# Shaping a nanobody against a chemoreceptor zinc-binding protein

A lysine projected from a helix of the target, a chemoreceptor zinc-binding domain-containing protein from Nitrospira, offering the starting nanobody both a charged tip and a long hydrocarbon stem. All structures and outcomes described here were computed, with nothing measured in a laboratory.

Target sequence: MSNIIEQIDKAIGAHGAWKVKLRQNIDGTLALVPAEVGVDNRCEFGKWLYSLAGTPAASDPYYKEILELHKAFHKVAATVVTKVQSGDKPGAEASIGLKGDYTAASSKLTAKMMEWKRTAPKAA

Starting nanobody: QLQLVESGGGLVQAGGSMRLSCAASGSIVSYTMGWHRQAPGKQRELVAAIFAGLADYDDSVKGRFTISRDNTKNTVYLQMNSLKVEDTAVYYCARGEYYNYNFQYWGQGTQVTVSS

Computed backbone of the complex, before any changes:
Amino acid sequence: MSNIIEQIDKAIGAHGAWKVKLRQNIDGTLALVPAEVGVDNRCEFGKWLYSLAGTPAASDPYYKEILELHKAFHKVAATVVTKVQSGDKPGAEASIGLKGDYTAASSKLTAKMMEWKRTAPKAA
Amino acid sequence: QLQLVESGGGLVQAGGSMRLSCAASGSIVSYTMGWHRQAPGKQRELVAAIFAGLADYDDSVKGRFTISRDNTKNTVYLQMNSLKVEDTAVYYCARGEYYNYNFQYWGQGTQVTVSS
Repeated sequence: MSNIIEQIDKAIGAHGAWKVKLRQNIDGTLALVPAEVGVDNRCEFGKWLYSLAGTPAASDPYYKEILELHKAFHKVAATVVTKVQSGDKPGAEASIGLKGDYTAASSKLTAKMMEWKRTAPKAA
Repeated sequence: QLQLVESGGGLVQAGGSMRLSCAASGSIVSYTMGWHRQAPGKQRELVAAIFAGLADYDDSVKGRFTISRDNTKNTVYLQMNSLKVEDTAVYYCARGEYYNYNFQYWGQGTQVTVSS
């Protein structure tokens, strides 16, 4: 628990950068694999979240909600990659646009991470 | 406390152009900057956002509005072309943390009125 604030700060930056990666995938300058993008346990934040299982942090309602939102974020990011592979670039662009489902998932996750950061206990 | 101050609003005829400016009292580097608008009796809506050279636009303004920034002046701009009466609103500059559209800091707004 002593590093929750640090891990959240890193996660907000890392997950925010996904918009750039998805734009590059749409443009054809970065190859992505939907099955790799869609899993929530291979990024550094995901690894850290799952490492908290069995600790007091795992009982925190914020932890539980963020785990679900993070899983949903990776699923929707993978749908963007799948749309690109199937030739649906307009659908992929809409998803990462202002009102798209990727954007909604990203904003929801980040807002909850910021809420958890404000309430997280500081390490003694 | 970060302050955001909008300027450049006013009265313009339909079909005209106007540029809004937003001066920040601190750095805008590494942040998402956005322009929102609120017409009378309507909810505030995000119309343009910029981060790291990537700009996103609401469909109602795409192709007519351009968001840009000058990091050395801590200033964000909204170039508005082909203005319509429906663009009449108070326009607000906002800053959000990192790669997201959750905005925490807001300017006081500048009125844009488009007459027919």

Residues were numbered sequentially along each chain, not by an antibody scheme. That lysine, target Lys19, formed a salt bridge with binder Asp56 in CDR2 and a hydrogen bond with binder Tyr101 in CDR3. Every mutation was made in the binder, and each mutant was compared with its parent, the best design so far, called the reference.

## 1. A49F and L54D

The mutant carrying A49F and L54D was predicted to bind far worse. In CDR2, Ala49 had grazed target Leu98, and Leu54 had rested on target Val20. No reliable placement emerged, so crowding by phenylalanine and a charge beside valine remained only possible explanations.

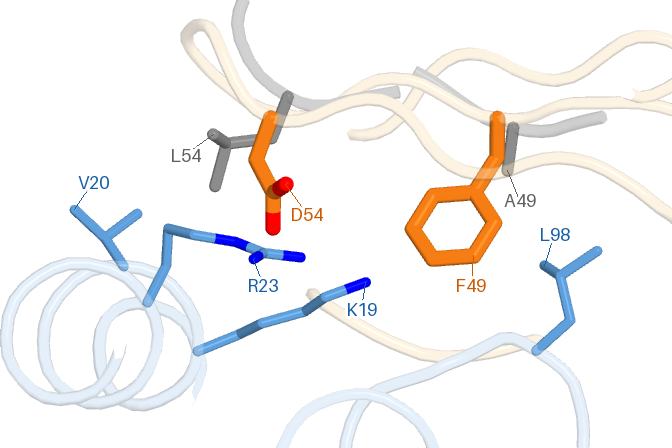
L54D and A49F near target Lys19, Val20, Arg23 and Leu98, with old side chains gray, new ones orange and target residues blue. The close-ups each come from a single predicted structure, whose polar contacts are dashed; only those that persist from model to model count as bonds in the text.

## 2. D56R

With D56R, predicted affinity was much lower. Asp56 had paired with target Lys19 and lain against target Leu98. The mutant's position was uncertain, but reversing the charge probably turned attraction to the lysine into repulsion.

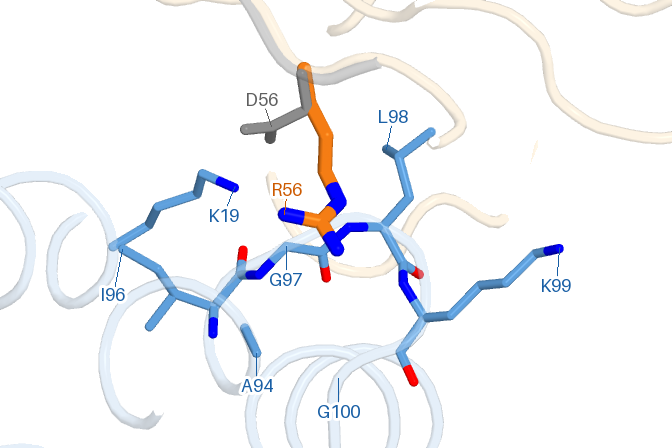
D56R overlaid on the reference pose, near target Lys19, Leu98 and Lys99.

## 3. D58W and N100Y

Together, D58W and N100Y sharply reduced predicted binding. Asp58 in CDR2 had formed a salt bridge with target Lys99, while Asn100 in CDR3 had touched target Thr110. Lost charge or added bulk could have been responsible, but no dependable complex was obtained.

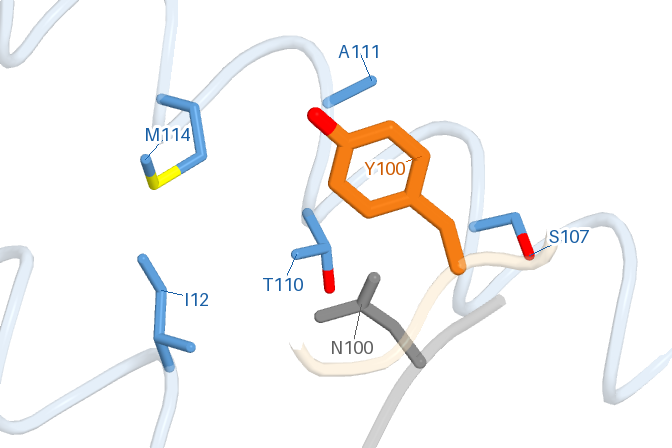
N100Y near target Ser107, Thr110 and Ala111.

## 4. L54I and N100G

The L54I and N100G mutant was predicted to bind better and became the reference. Ile54 kept the contact with target Val20 and also reached Lys19 and Arg23, whose long stems can accommodate a hydrophobic neighbour. Gly100 left target Thr110 and only skimmed Ser107, while binder Phe51 settled against target Gly16. Better packing or a more flexible loop may have contributed, but neither mutation was tested alone.

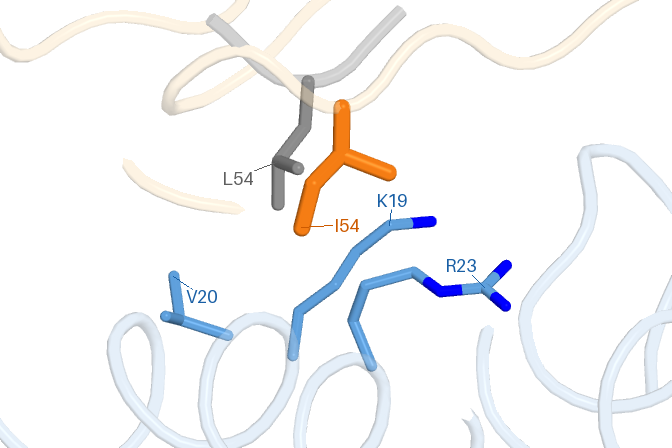
L54I beside target Lys19, Val20 and Arg23.

## 5. Y101L

Y101L left predicted binding essentially unchanged and was not kept. Like tyrosine, leucine lay against target Leu98 and Thr103 and made a backbone hydrogen bond to Ser107. The aromatic ring therefore appeared dispensable when another hydrophobic group replaced it.

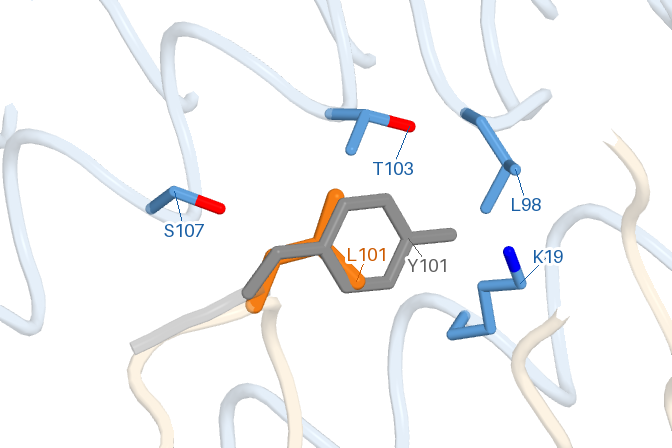
Y101L among target Lys19, Leu98, Thr103 and Ser107.

## 6. A49V

A49V was expected to hurt binding, so alanine stayed. Valine made fuller contact with target Leu98, which did not explain the loss. Its branched side chain may have been awkward in the available space.

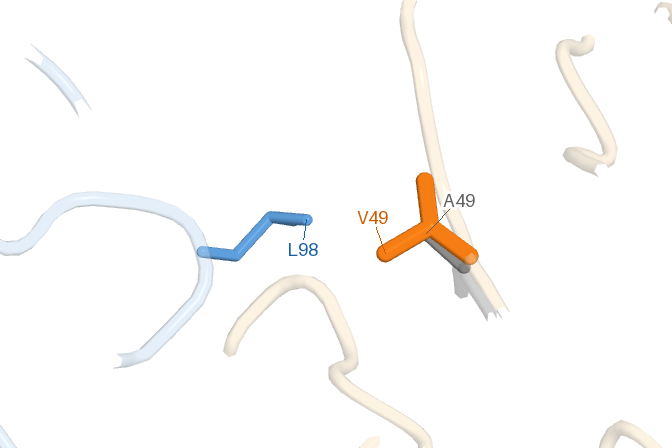
A49V beside target Leu98.

## 7. F51E and Y98N

Predicted affinity was higher with F51E and Y98N, and both were carried forward. In CDR2, Phe51 had covered target Gly16, whereas Glu51 lay along target Lys19 and formed a salt bridge with it. In CDR3, Asn98 retained contact with target Ile12 and exchanged Gly13 for Met114. Binder Ala52 now met target Gly16, and binder Tyr99 left Lys19. The new charge pair was a plausible benefit, although the mutations were not separated.

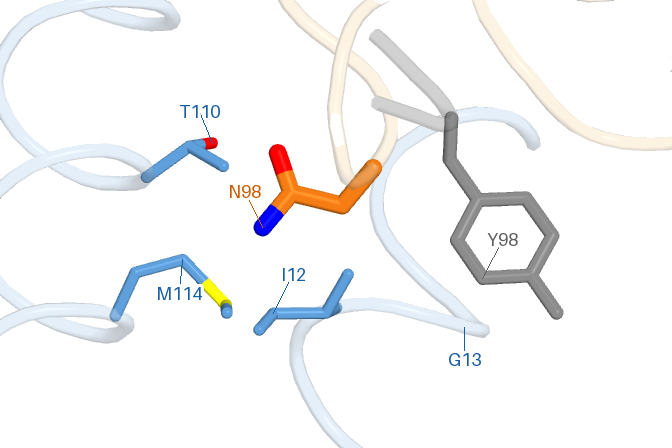
Y98N near target Ile12, Gly13 and Met114.

## 8. A52N

The A52N mutant was less likely to bind, by the model. Asparagine replaced alanine's packing against target Gly16 with a hydrogen bond to that residue's backbone. Glycine leaves a helix surface open to close approach, which perhaps suited a methyl group better than an amide.

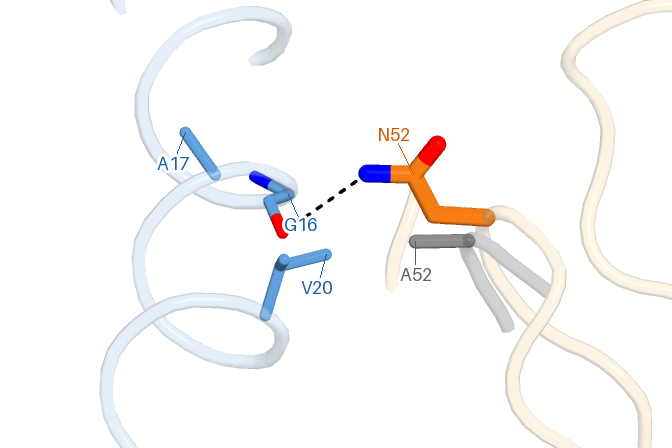
A52N beside target Gly16, Ala17 and Val20.

## 9. G96A

G96A improved predicted binding and joined the reference. Neither residue at this CDR3 position made a lasting contact with the target, but neighbouring binder Glu97 gained a salt bridge to target Arg118. Alanine permits fewer backbone conformations than glycine, so it may have steadied the loop in a useful shape.

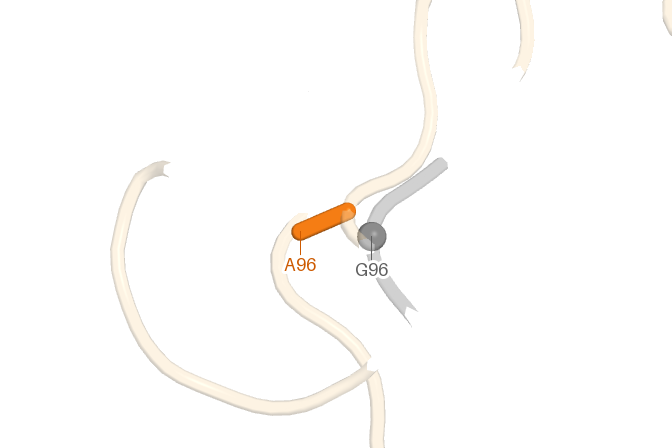
G96A, with no target residue close enough to be drawn.

## 10. D56W

The D56W mutant was predicted to bind much worse and could not be placed reliably. Asp56 had paired with target Lys19 while fitting against Gly97 and Leu98. Like arginine earlier, tryptophan removed the negative charge and added bulk, suggesting a preference for a small acid.

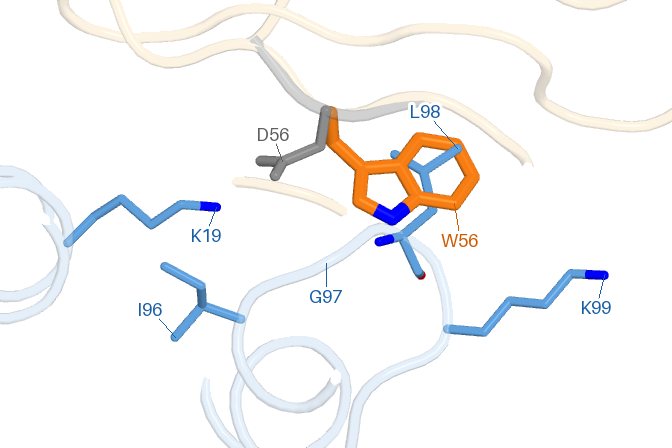
D56W overlaid on the reference pose, near target Lys19, Gly97 and Leu98.

## 11. Y99D

Y99D greatly lowered predicted affinity. This CDR3 tyrosine had covered target Ile12 and Gly16. Aspartate instead hydrogen-bonded to the Gly16 backbone, and binder Asn102 gained a hydrogen bond to target Thr110. These polar interactions apparently could not replace the ring's broad packing surface.

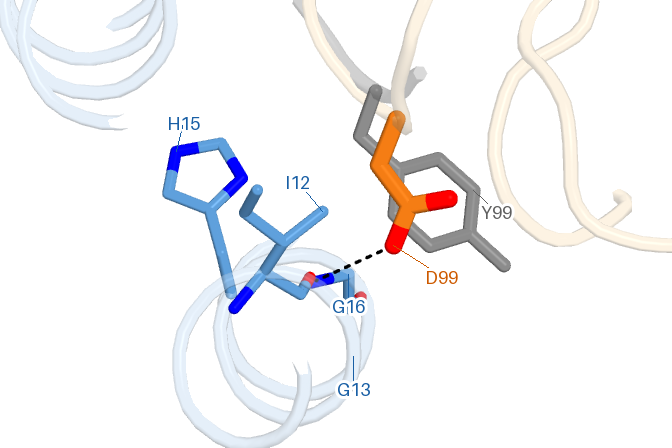
Y99D near target Ile12, Gly13, His15 and Gly16.

## 12. Y99K and G100D

Combining Y99K with G100D made binding far less likely, by the model, and left the arrangement of the complex uncertain. The mutations removed the ring from target Ile12 and Gly16 and put an acid where glycine had skimmed target Ser107. Either new charge may have been poorly accommodated.

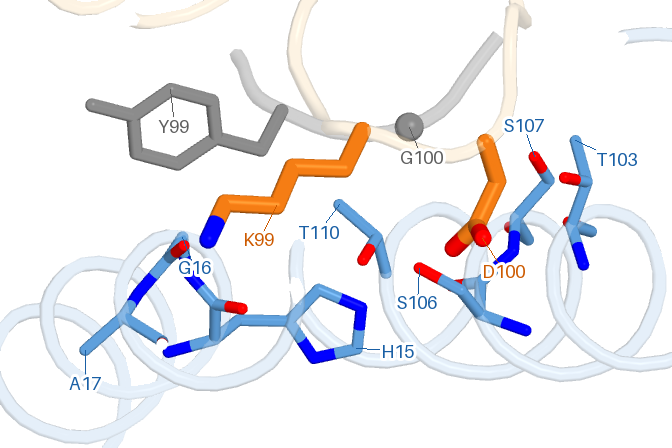
Y99K and G100D overlaid on the reference pose, near target Gly16, Ser107 and Thr110.

## 13. N98L and Y99T

Predicted binding was strongly reduced by N98L with Y99T. Leu98 preserved the contact with target Ile12, but Thr99 only brushed target Ile12, His15 and Thr110 and no longer covered Gly16. This echoed Y99D in pointing to lost aromatic packing, though leucine could also have contributed.

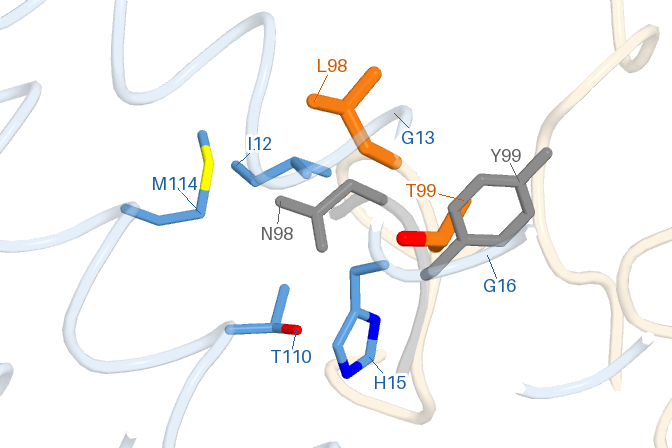
Y99T and N98L near target Ile12, His15, Gly16 and Thr110.

## 14. E51R and N98D

E51R and N98D together were expected to hurt binding severely. No trustworthy complex resulted. Arginine replaced an acidic partner of target Lys19 and plausibly repelled it, while aspartate introduced charge where Asn98 had met the hydrophobic target Ile12.

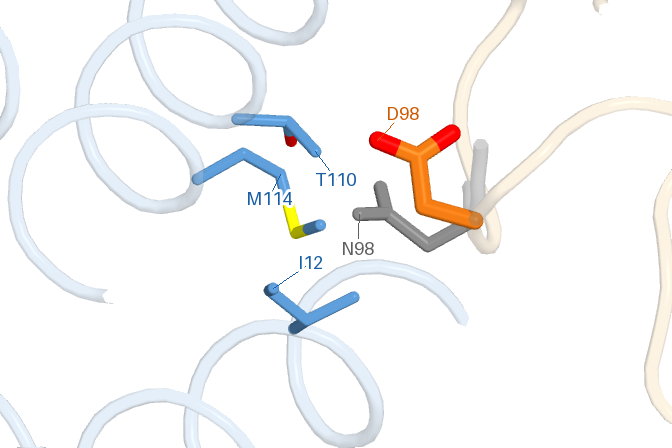
N98D near target Ile12, Thr110 and Met114.

## 15. E97L and G100N

The mutant with E97L and G100N had much lower predicted affinity. Glu97 had leaned on target Met114 and paired with Arg118, whereas leucine lost the salt bridge and scarcely reached the methionine. The restored Asn100 touched target Thr110 and hydrogen-bonded to it. That gain apparently did not offset losing the acid, the glycine's flexibility, or both.

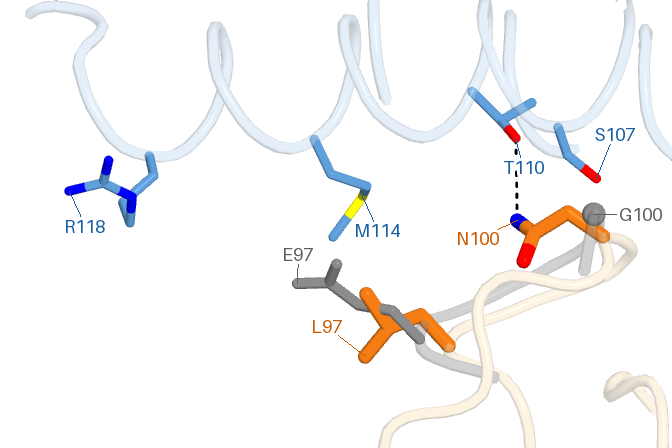
E97L and G100N near target Ser107, Thr110, Met114 and Arg118.

## 16. Y101K and N102G

With Y101K and N102G, the nanobody was predicted to bind far worse and had no well-defined placement. Tyr101 had rested on target Leu98 and Thr103, while Asn102 had touched target Ala111 and hydrogen-bonded to the Ser107 backbone. Lysine may have suited that patch less than the tolerated leucine, or the missing asparagine may have mattered.

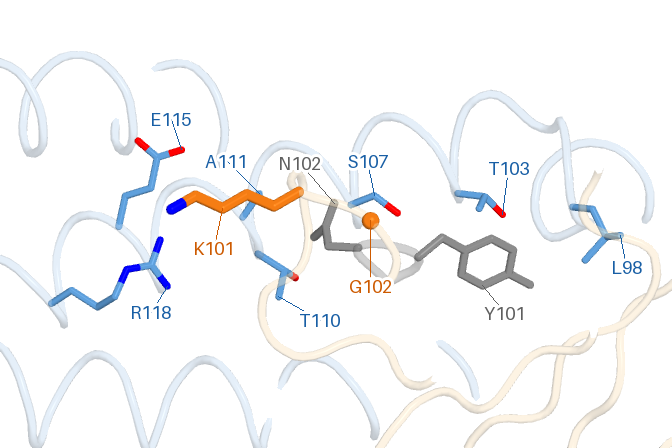
Y101K and N102G overlaid on the reference pose, near target Leu98, Thr103, Ser107 and Ala111.

## 17. A49V and N98M

Pairing A49V with N98M greatly reduced predicted binding. Valine again pressed on target Leu98, methionine kept the contact with target Ile12, and binder Asp56 lost its packing against target Gly97. A49V had been unfavourable alone in an earlier reference, but these modest contact changes did not explain so large a loss.

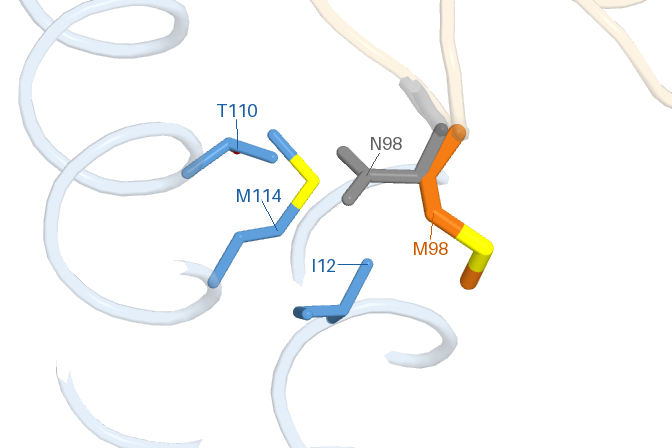
N98M near target Ile12, Thr110 and Met114.

## 18. E51L and N98Y

Predicted affinity was far lower after E51L and N98Y. Leu51 touched target Lys19 but could not pair with its charge, and Tyr98 met target Ile12 and Met114. Elsewhere, binder Ala52 left target Gly16, binder Asp56 left target Gly97, and binder Glu97 lost its salt bridge to target Arg118. The mutations thus seemed to disturb the fit of both loops.

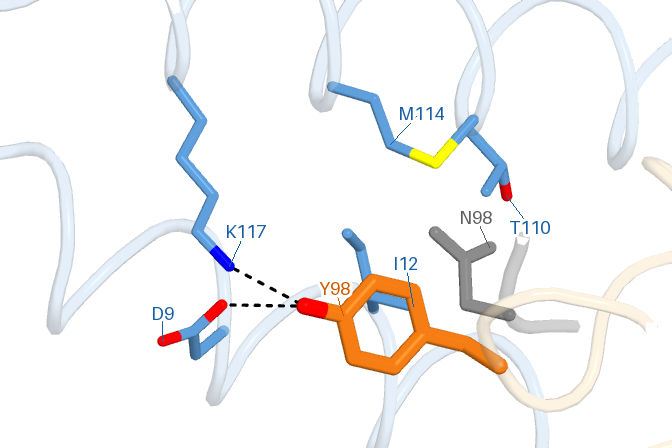
N98Y near target Ile12, Thr110, Met114 and Lys117.

## The final design

The best design was mutant 9, which carried F51E, L54I, G96A, Y98N and N100G. It was predicted to bind far better than the starting nanobody, and its interface was modelled with confidence.

Final sequence: QLQLVESGGGLVQAGGSMRLSCAASGSIVSYTMGWHRQAPGKQRELVAAIEAGIADYDDSVKGRFTISRDNTKNTVYLQMNSLKVEDTAVYYCARAENYGYNFQYWGQGTQVTVSS

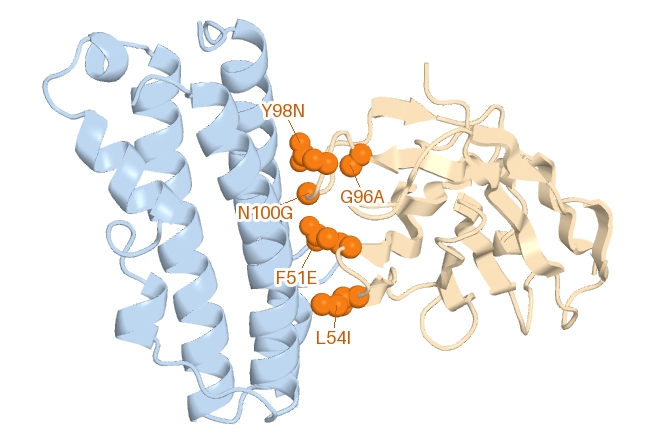
The whole final complex, with the target pale blue, the binder pale orange and side chains that differ from the start as orange spheres.

## What the predictions favoured

The predictions favoured binder acids facing the target's basic residues: Glu51 and Asp56 at Lys19, Asp58 at Lys99, and Glu97 at Arg118. Of these, only Asp56 was tested by single mutations.

They also favoured hydrophobic packing, with binder Tyr99 over target Ile12 and Gly16, binder Ile54 against target Val20, and tyrosine or leucine at binder position 101 beside target Leu98, which framework Leu46 also touched. Small residues were preferred nearby, namely alanine at binder positions 49, 52 and 96 and, less certainly, glycine at 100.

The changes to avoid, by the model, were removing those acids, replacing Tyr99 with a small polar or charged residue, and enlarging Ala49 or Ala52, even when the replacement offered a new hydrogen bond or fuller contact.